Client: The target is GpW from Burkholderiales, with this sequence: MAGITLETAQAQLTLYLSAEAKVLSGQSYEIAGRKWTRANLAEIQAGIDLWNNRVKQLTERAAGRGRARTVVVAG

The starting nanobody is: EVQLVESGGGLVQTGGSLRLSCTASGSISSFLLLGWYRQVPGTQYELVAGIVFGDEIIYEDSVKGRFTISRDNAKNTLYLQMNSLKPEDTGMYYCAGRSLRGRPYSWGQGTQVTVSS

Modelled complex:
């Protein structure tokens, strides 16, 4: 999580969603030289959950950080 | 749960075209992946085309250049334009997708596409 950009997390989520879509039909999908098959479905789905949570957290952090706040400060 | 209903299948000659539609009962923006699968009876399902989060599109190699997937978010409809159809494209076509609401893939009932020689 630390040091991961929103763009990177979105790209990873896309890779895992594509892998799930392919392996659900019995097809395979290749990521970084590794072939993923239906036998790897649980690992693929865990990756989807992980990266979706990271995208959610980074989106909320960016929204909180990206808002200019006008606050009345004492002093 | 979002329901998916396909239409547009039929009988067509080799070289012909068909356009499939998939209408969702809710917003198609809620899907992280929404796409088309096909099955010839007695075989496994095959992902034909999909639209993934951020509008990335994937195609099965044998349909690239012939099929085009698209969506209309305002109409909650996913489309598959199928051109230059071949007999091997014959099968039942299903609209299917993944959301994050704790459900496995949502699947429609299917629409039959038959390509005669």

Consultant: Nothing here comes from an experiment, so every structure and every effect on binding is a prediction.

Client: Numbering each chain sequentially, what does the binder swap p.Phe53Glu do?

Consultant: The variant ranks lower than the starting design, which remains the baseline. Phe53, in the binder's CDR2, rests against target Gln10. Trading an aromatic ring for a charged group may give up useful packing, but the glutamate cannot be placed reliably enough to tell.

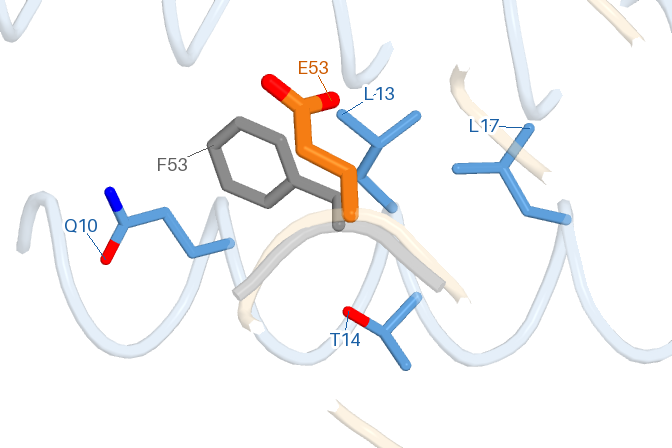
The p.Phe53Glu variant is overlaid on the earlier pose near target Gln10, Leu13, Thr14 and Leu17, with the old side chain gray, the new one orange and target residues blue. Each close-up shows one of several predicted models, with close polar atoms joined by dashes; only those that persist from model to model count as bonds in the text.

Client: What about p.Leu33Met together with p.Val52Thr?

Consultant: The calculation favors this pair, and both swaps enter the baseline. In CDR1, Leu33 lies against target Leu17 and Ala21, whereas Met33 keeps only Leu17. In CDR2, Val52 packs against target Thr14 and Leu17, which the more polar Thr52 only grazes. Binder Phe53 also loses its packing with target Gln10. These thinner contacts do not explain the gain, and neither swap can be credited alone.

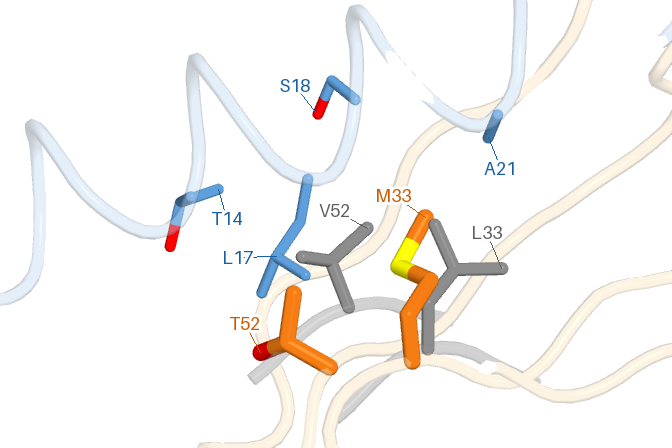
The swaps p.Leu33Met and p.Val52Thr are shown with target Thr14, Leu17, Ser18 and Ala21.

Client: How does p.Arg98Gly fare?

Consultant: It ranks far lower and is dropped. Arg98, in CDR3, packs against target Glu20 and Ile48 and forms a salt bridge with that glutamate. Glycine has no side chain for either job and may loosen the loop. That is an inference, since the variant's pose is uncertain.

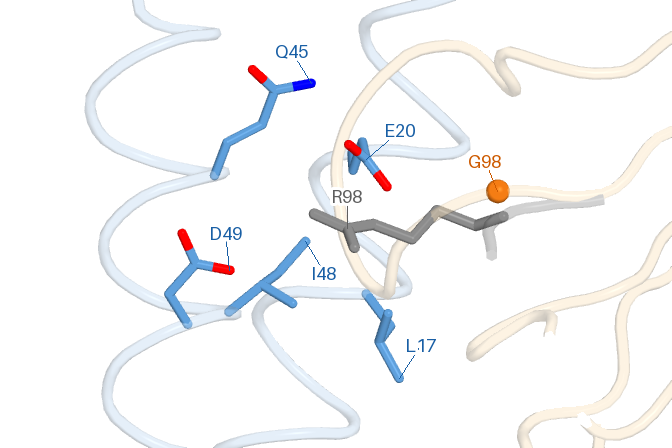
The p.Arg98Gly variant is overlaid on the earlier pose beside target Leu17, Glu20 and Ile48.

Client: And p.Thr52Ile with p.Arg98Ala?

Consultant: This variant is disfavored, so the baseline stands. Binder Thr52 only brushes target Thr14 and Leu17, and neither new residue has a dependable position. Alanine cannot replace the arginine's charge pairing with target Glu20, which is a plausible cost, but the isoleucine's effect cannot be separated from it.

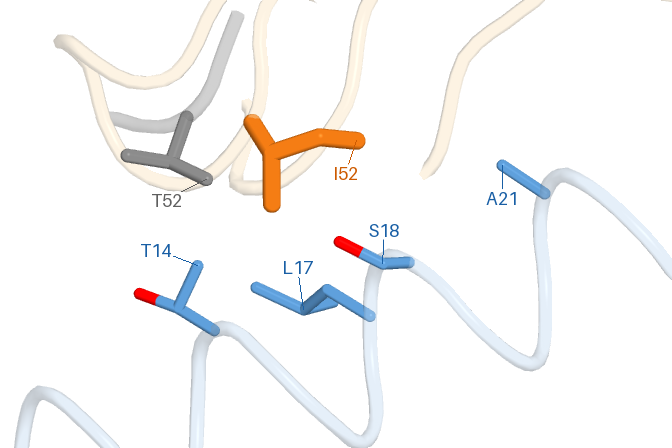
The swap p.Thr52Ile appears with target Thr14, Leu17, Ser18 and Ala21.

Client: What happens with p.Ile58Val and p.Arg98Thr?

Consultant: Together they rank far below the baseline, and neither is kept. Ile58, in CDR2, sits against target Ser18, while binder Arg98 reaches target Glu20 and Ile48. Both replacements are shorter, and threonine is uncharged, so two parts of the interface may suffer at once. The model gives no trustworthy picture of the new contacts.

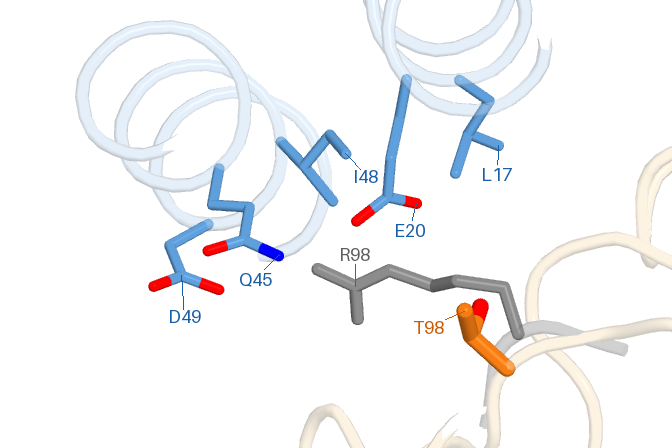
The swap p.Arg98Thr is drawn near target Glu20, Gln45 and Ile48.

Client: What does p.Arg98Asn give?

Consultant: A lower rank, so the arginine stays. Binder Asn98 still engages target Glu20 through a hydrogen bond, but the salt bridge and the packing against target Ile48 are gone. A short, neutral partner for the glutamate seems not to match a long, positively charged one.

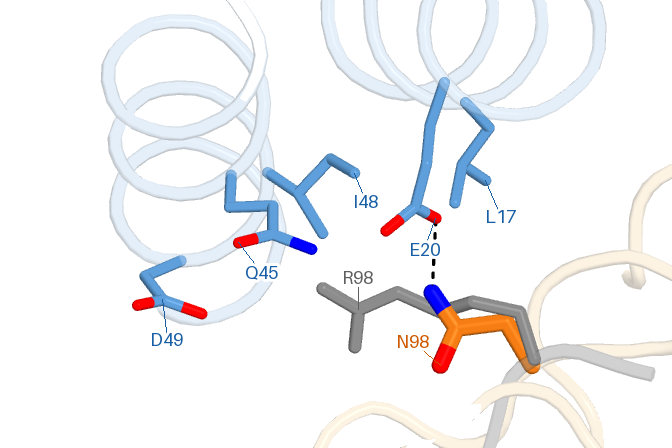
The swap p.Arg98Asn is shown with target Leu17, Glu20 and Ile48.

Client: How about p.Leu32Asp with p.Ile57Lys?

Consultant: The calculation strongly disfavors them, and both are discarded. Leu32, in CDR1, packs against target Leu17 and Asn52, while Ile57, in CDR2, has no steady target contact. Neither new side chain is placed with confidence. Putting a carboxylate beside the target's leucine is probably costly, though the lysine may contribute too.

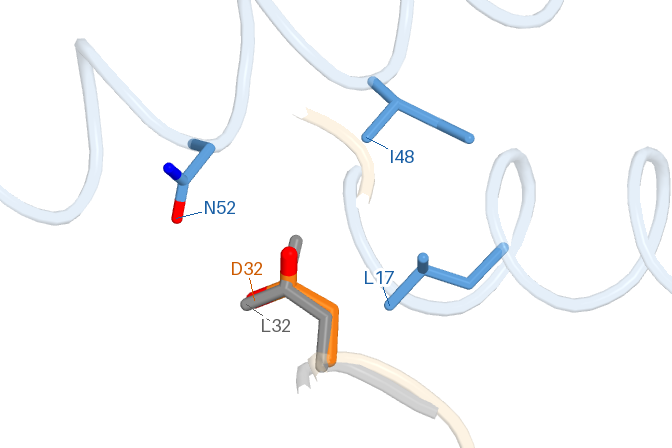
The swap p.Leu32Asp is overlaid on the earlier pose near target Leu17, Ile48 and Asn52.

Client: And p.Arg98Thr by itself?

Consultant: It ranks lower, leaving the baseline unchanged. Its pose is unresolved, but threonine lacks the charge and reach that arginine brings to target Glu20 and Ile48. The drop is smaller than when p.Ile58Val accompanies it, which suggests that the valine adds a cost of its own in that pair.

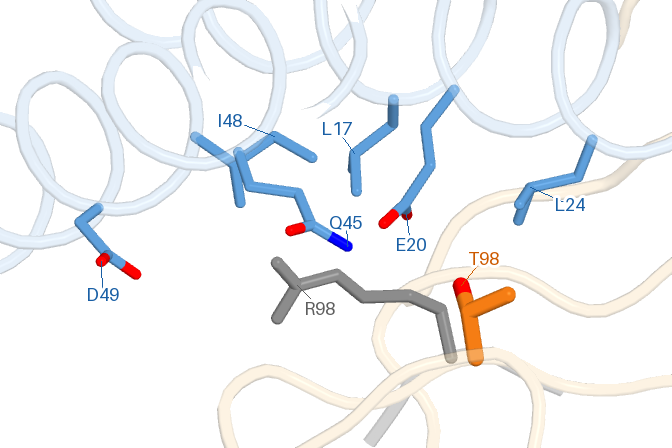
The swap p.Arg98Thr appears among target Glu20, Leu24 and Ile48.

Client: What is the effect of p.Gly102Arg?

Consultant: This variant ranks higher and becomes the baseline. Neither glycine nor arginine at this CDR3 position makes a steady contact with the target, so the contacts offer no explanation. A change in loop flexibility or overall charge is possible, but speculative.

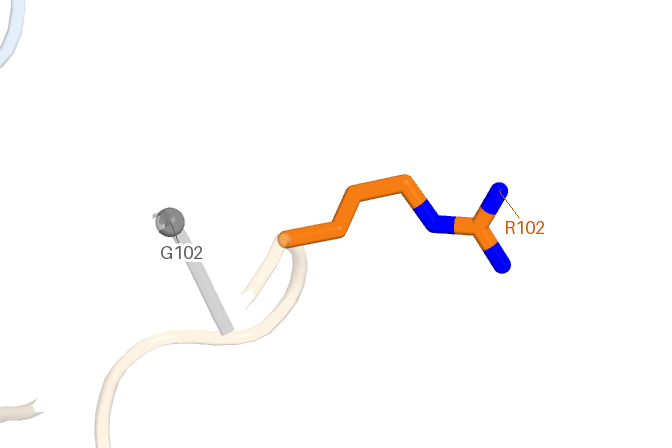
The swap p.Gly102Arg is shown with no target residue close enough to draw.

Client: What about p.Gly54Phe?

Consultant: It is favored and carried forward. Gly54, in CDR2, has no stable contact, whereas Phe54 lies against target Gln10 and Leu13. The ring probably helps by covering more of the helix, including the nonpolar leucine. Meanwhile, binder Ile58 shifts its packing from target Ser18 to Thr14.

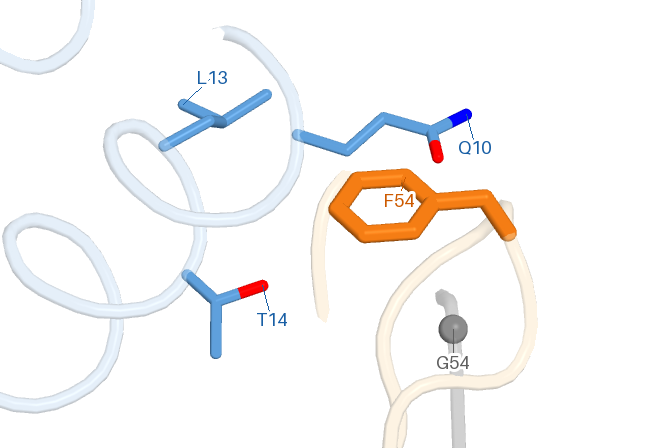
The swap p.Gly54Phe is drawn with target Gln10, Leu13 and Thr14.

Client: How do p.Met33Phe and p.Leu34Met do together?

Consultant: They rank higher, and the baseline takes both CDR1 swaps. Binder Met33 touches only target Leu17, while Phe33 spans Leu17 and Ala21, a nonpolar patch that suits an aromatic ring. Binder Ile58 also regains target Ser18. Position 34 has no steady target contact before or after, so the ring is the more visible explanation, but no variant isolates it.

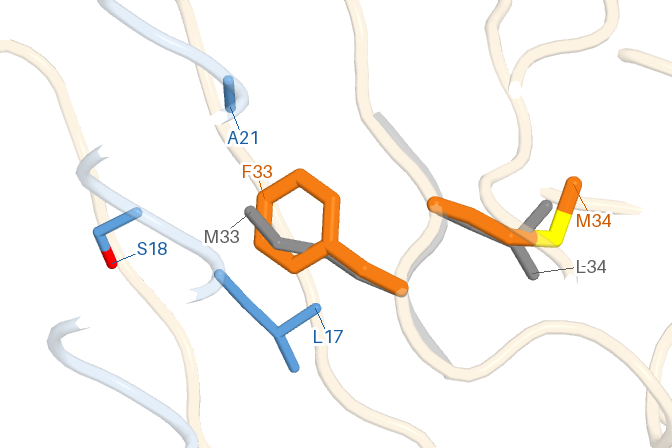
The swaps p.Met33Phe and p.Leu34Met appear with target Leu17, Ser18 and Ala21.

Client: What does p.Phe53Leu change?

Consultant: The rank stays about level, and the baseline keeps Phe53. That ring now only skims target Leu13, Asn52 and Val55, and the leucine packs against target Val72 instead. In the binder's framework, Glu60 gains a hydrogen bond to target Gln27, while Tyr45 loses its backbone hydrogen bond to target Ser25. These changes may cancel, or each may matter little.

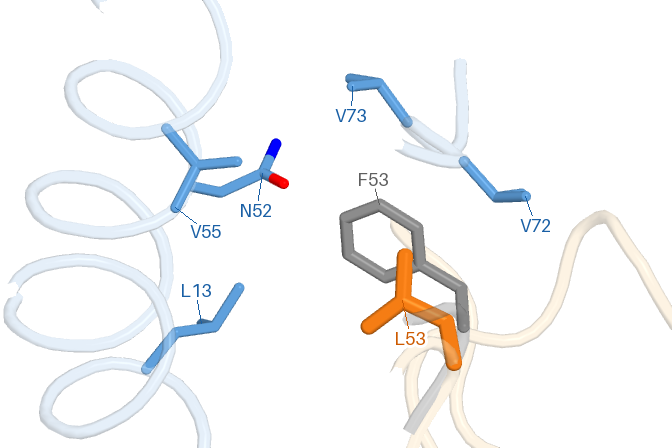
The swap p.Phe53Leu is shown with target Leu13, Asn52, Val55 and Val72.

Client: And p.Phe33Trp with p.Tyr105Val?

Consultant: That combination ranks far lower and is set aside. Binder Trp33 keeps target Leu17 and Ala21, adds Leu24 and hydrogen bonds to Glu20. In CDR3, Tyr105 covers target Glu20 and Leu24, but Val105 reaches only Leu24. Binder Thr52 and Phe54 gain packing against target Leu17 and Thr14 respectively, while the bond from binder Tyr45 to target Ser25 disappears. Added contacts evidently do not guarantee a higher rank. Tryptophan's bulk, the missing tyrosine ring or both could be responsible.

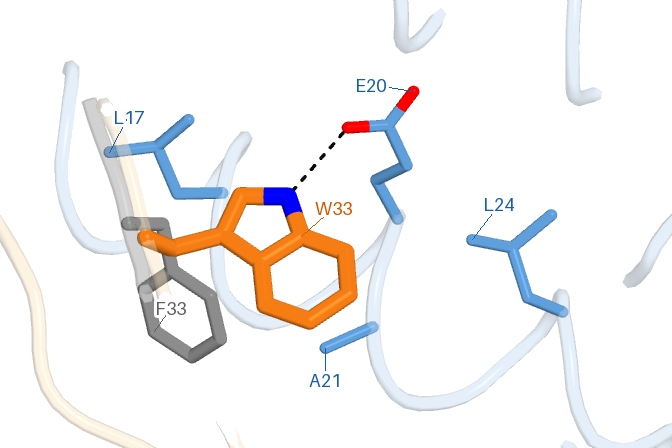
The swap p.Phe33Trp is drawn beside target Leu17, Glu20, Ala21 and Leu24.

Client: What comes of p.Thr52Asn with p.Tyr105Phe?

Consultant: The variant is heavily disfavored, so the baseline holds. Binder Phe105 packs against target Glu20 and Leu24 as the tyrosine does. Binder Asn52 replaces a glancing contact with a hydrogen bond to target Thr14, and binder Glu56 gains one there too. However, binder Tyr45 loses its bond to target Ser25, binder Ile58 leaves target Ser18, and the salt bridge between binder Glu60 and target Lys22 breaks. The binder may sit less well along the helix, though neither swap can be singled out.

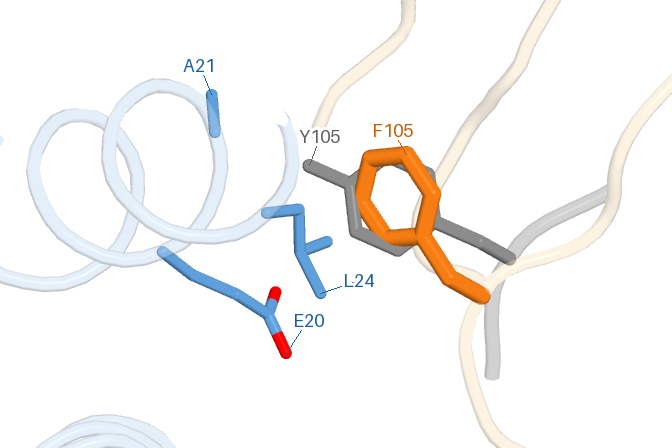
The swap p.Tyr105Phe appears with target Glu20, Ala21 and Leu24.

Client: How does p.Leu32Asn compare?

Consultant: It falls far lower in rank, and Leu32 stays. The leucine packs against target Leu17 and Asn52, whereas asparagine makes only faint contact with those two and Ile48. Since the side chains are similar in size, this points to a need for nonpolar surface here, in keeping with the earlier variant carrying aspartate.

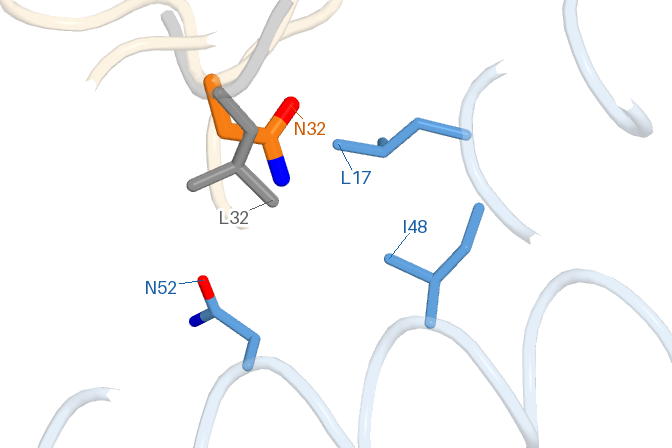
The swap p.Leu32Asn is shown near target Leu17, Ile48 and Asn52.

Client: What about p.Phe54Tyr?

Consultant: The calculation disfavors it, so Phe54 is retained. Tyrosine keeps target Gln10 and Leu13 and adds Val55, while binder Leu32 and Thr52 pick up target Leu13 and Leu17 respectively. The contacts do not account for the drop. One possibility is that the hydroxyl becomes partly buried without a hydrogen-bond partner.

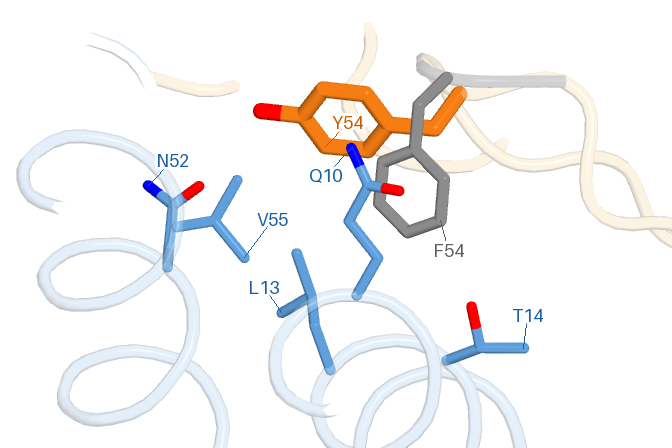
The swap p.Phe54Tyr is drawn with target Gln10, Leu13 and Val55.

Client: And p.Tyr105Trp?

Consultant: It ranks about the same, and the baseline keeps its tyrosine. Binder Trp105 preserves the packing against target Glu20 and Leu24, adds Ala21 and hydrogen bonds to Glu20. The position seems to accept a larger aromatic side chain without a clear predicted benefit.

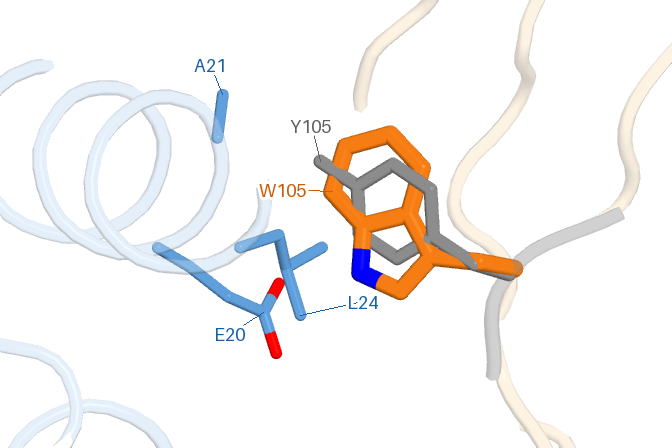
The swap p.Tyr105Trp appears beside target Glu20, Ala21 and Leu24.

Client: What do p.Ile58Pro and p.Leu100Ile do?

Consultant: This pair ranks lower and is not adopted. Binder Pro58 has no steady target contact, and neighboring Ile57 takes over the packing against target Ser18. In CDR3, position 100 only grazes target Asp49 and Asn52 with either side chain. Proline may distort the local backbone, but the two swaps are not assessed separately.

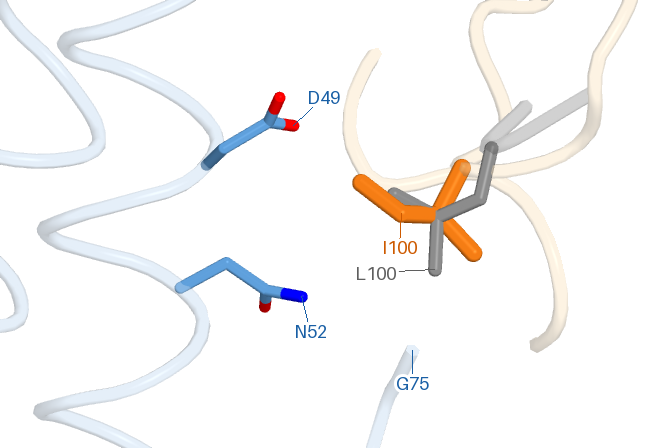
The swap p.Leu100Ile is shown with target Asp49, Asn52 and Gly75.

Client: How does p.Ile58Glu fare?

Consultant: It is roughly tied with the baseline, which keeps Ile58. Instead of packing against target Ser18, the glutamate hydrogen bonds to it and forms a salt bridge with target Lys22. Binder Glu60 loses its own bridge to that lysine, so one charge pair appears simply to replace another.

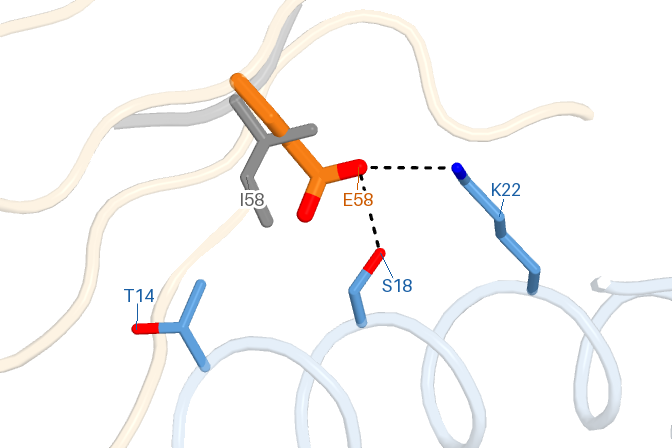
The swap p.Ile58Glu is drawn with target Thr14, Ser18 and Lys22.

Client: Which design is best overall?

Consultant: The baseline as it now stands: EVQLVESGGGLVQTGGSLRLSCTASGSISSFLFMGWYRQVPGTQYELVAGITFFDEIIYEDSVKGRFTISRDNAKNTLYLQMNSLKPEDTGMYYCAGRSLRRRPYSWGQGTQVTVSS

It ranks far higher than the starting design and differs from it by p.Leu33Phe, p.Leu34Met, p.Val52Thr, p.Gly54Phe and p.Gly102Arg. Its interface is predicted with moderate confidence.

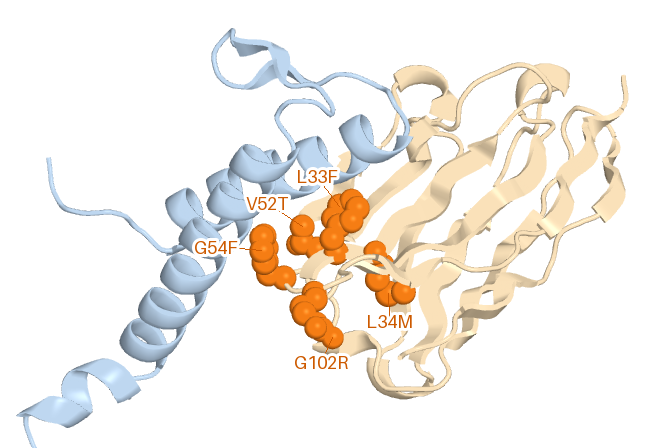
The whole final complex is shown with the target pale blue, the binder pale orange and the side chains that differ from the start as orange spheres.

Client: So what does this target want from a binder?

Consultant: The predictions favor nonpolar cover along the target's helical face at Leu13, Leu17 and Ala21, supplied by binder Leu32, Phe33 and Phe54. Single swaps support Leu32 and Phe54, while Phe33 is favored together with Met34. They also favor a long, positive side chain at binder position 98, where arginine pairs with target Glu20 and packs against Ile48, and tyrosine or tryptophan at binder position 105, over target Glu20 and Leu24.

The framework takes part too. Binder Tyr37, Tyr45 and Leu47 make backbone-mediated hydrogen bonds with target Ala21, Ser25 and Gln27 respectively, and binder Glu60 pairs with target Lys22, though none of these is varied. Binder position 58 accepts isoleucine or glutamate beside target Ser18, and binder Arg102 is favored for reasons the contacts do not show.

The calculation argues against a polar residue at binder position 32, a short neutral one at 98, glutamate at 53 and tyrosine at 54. Trp33, Asn52, Val58, Pro58, Val105 and Phe105 in the binder call for caution, but are disfavored only as parts of pairs.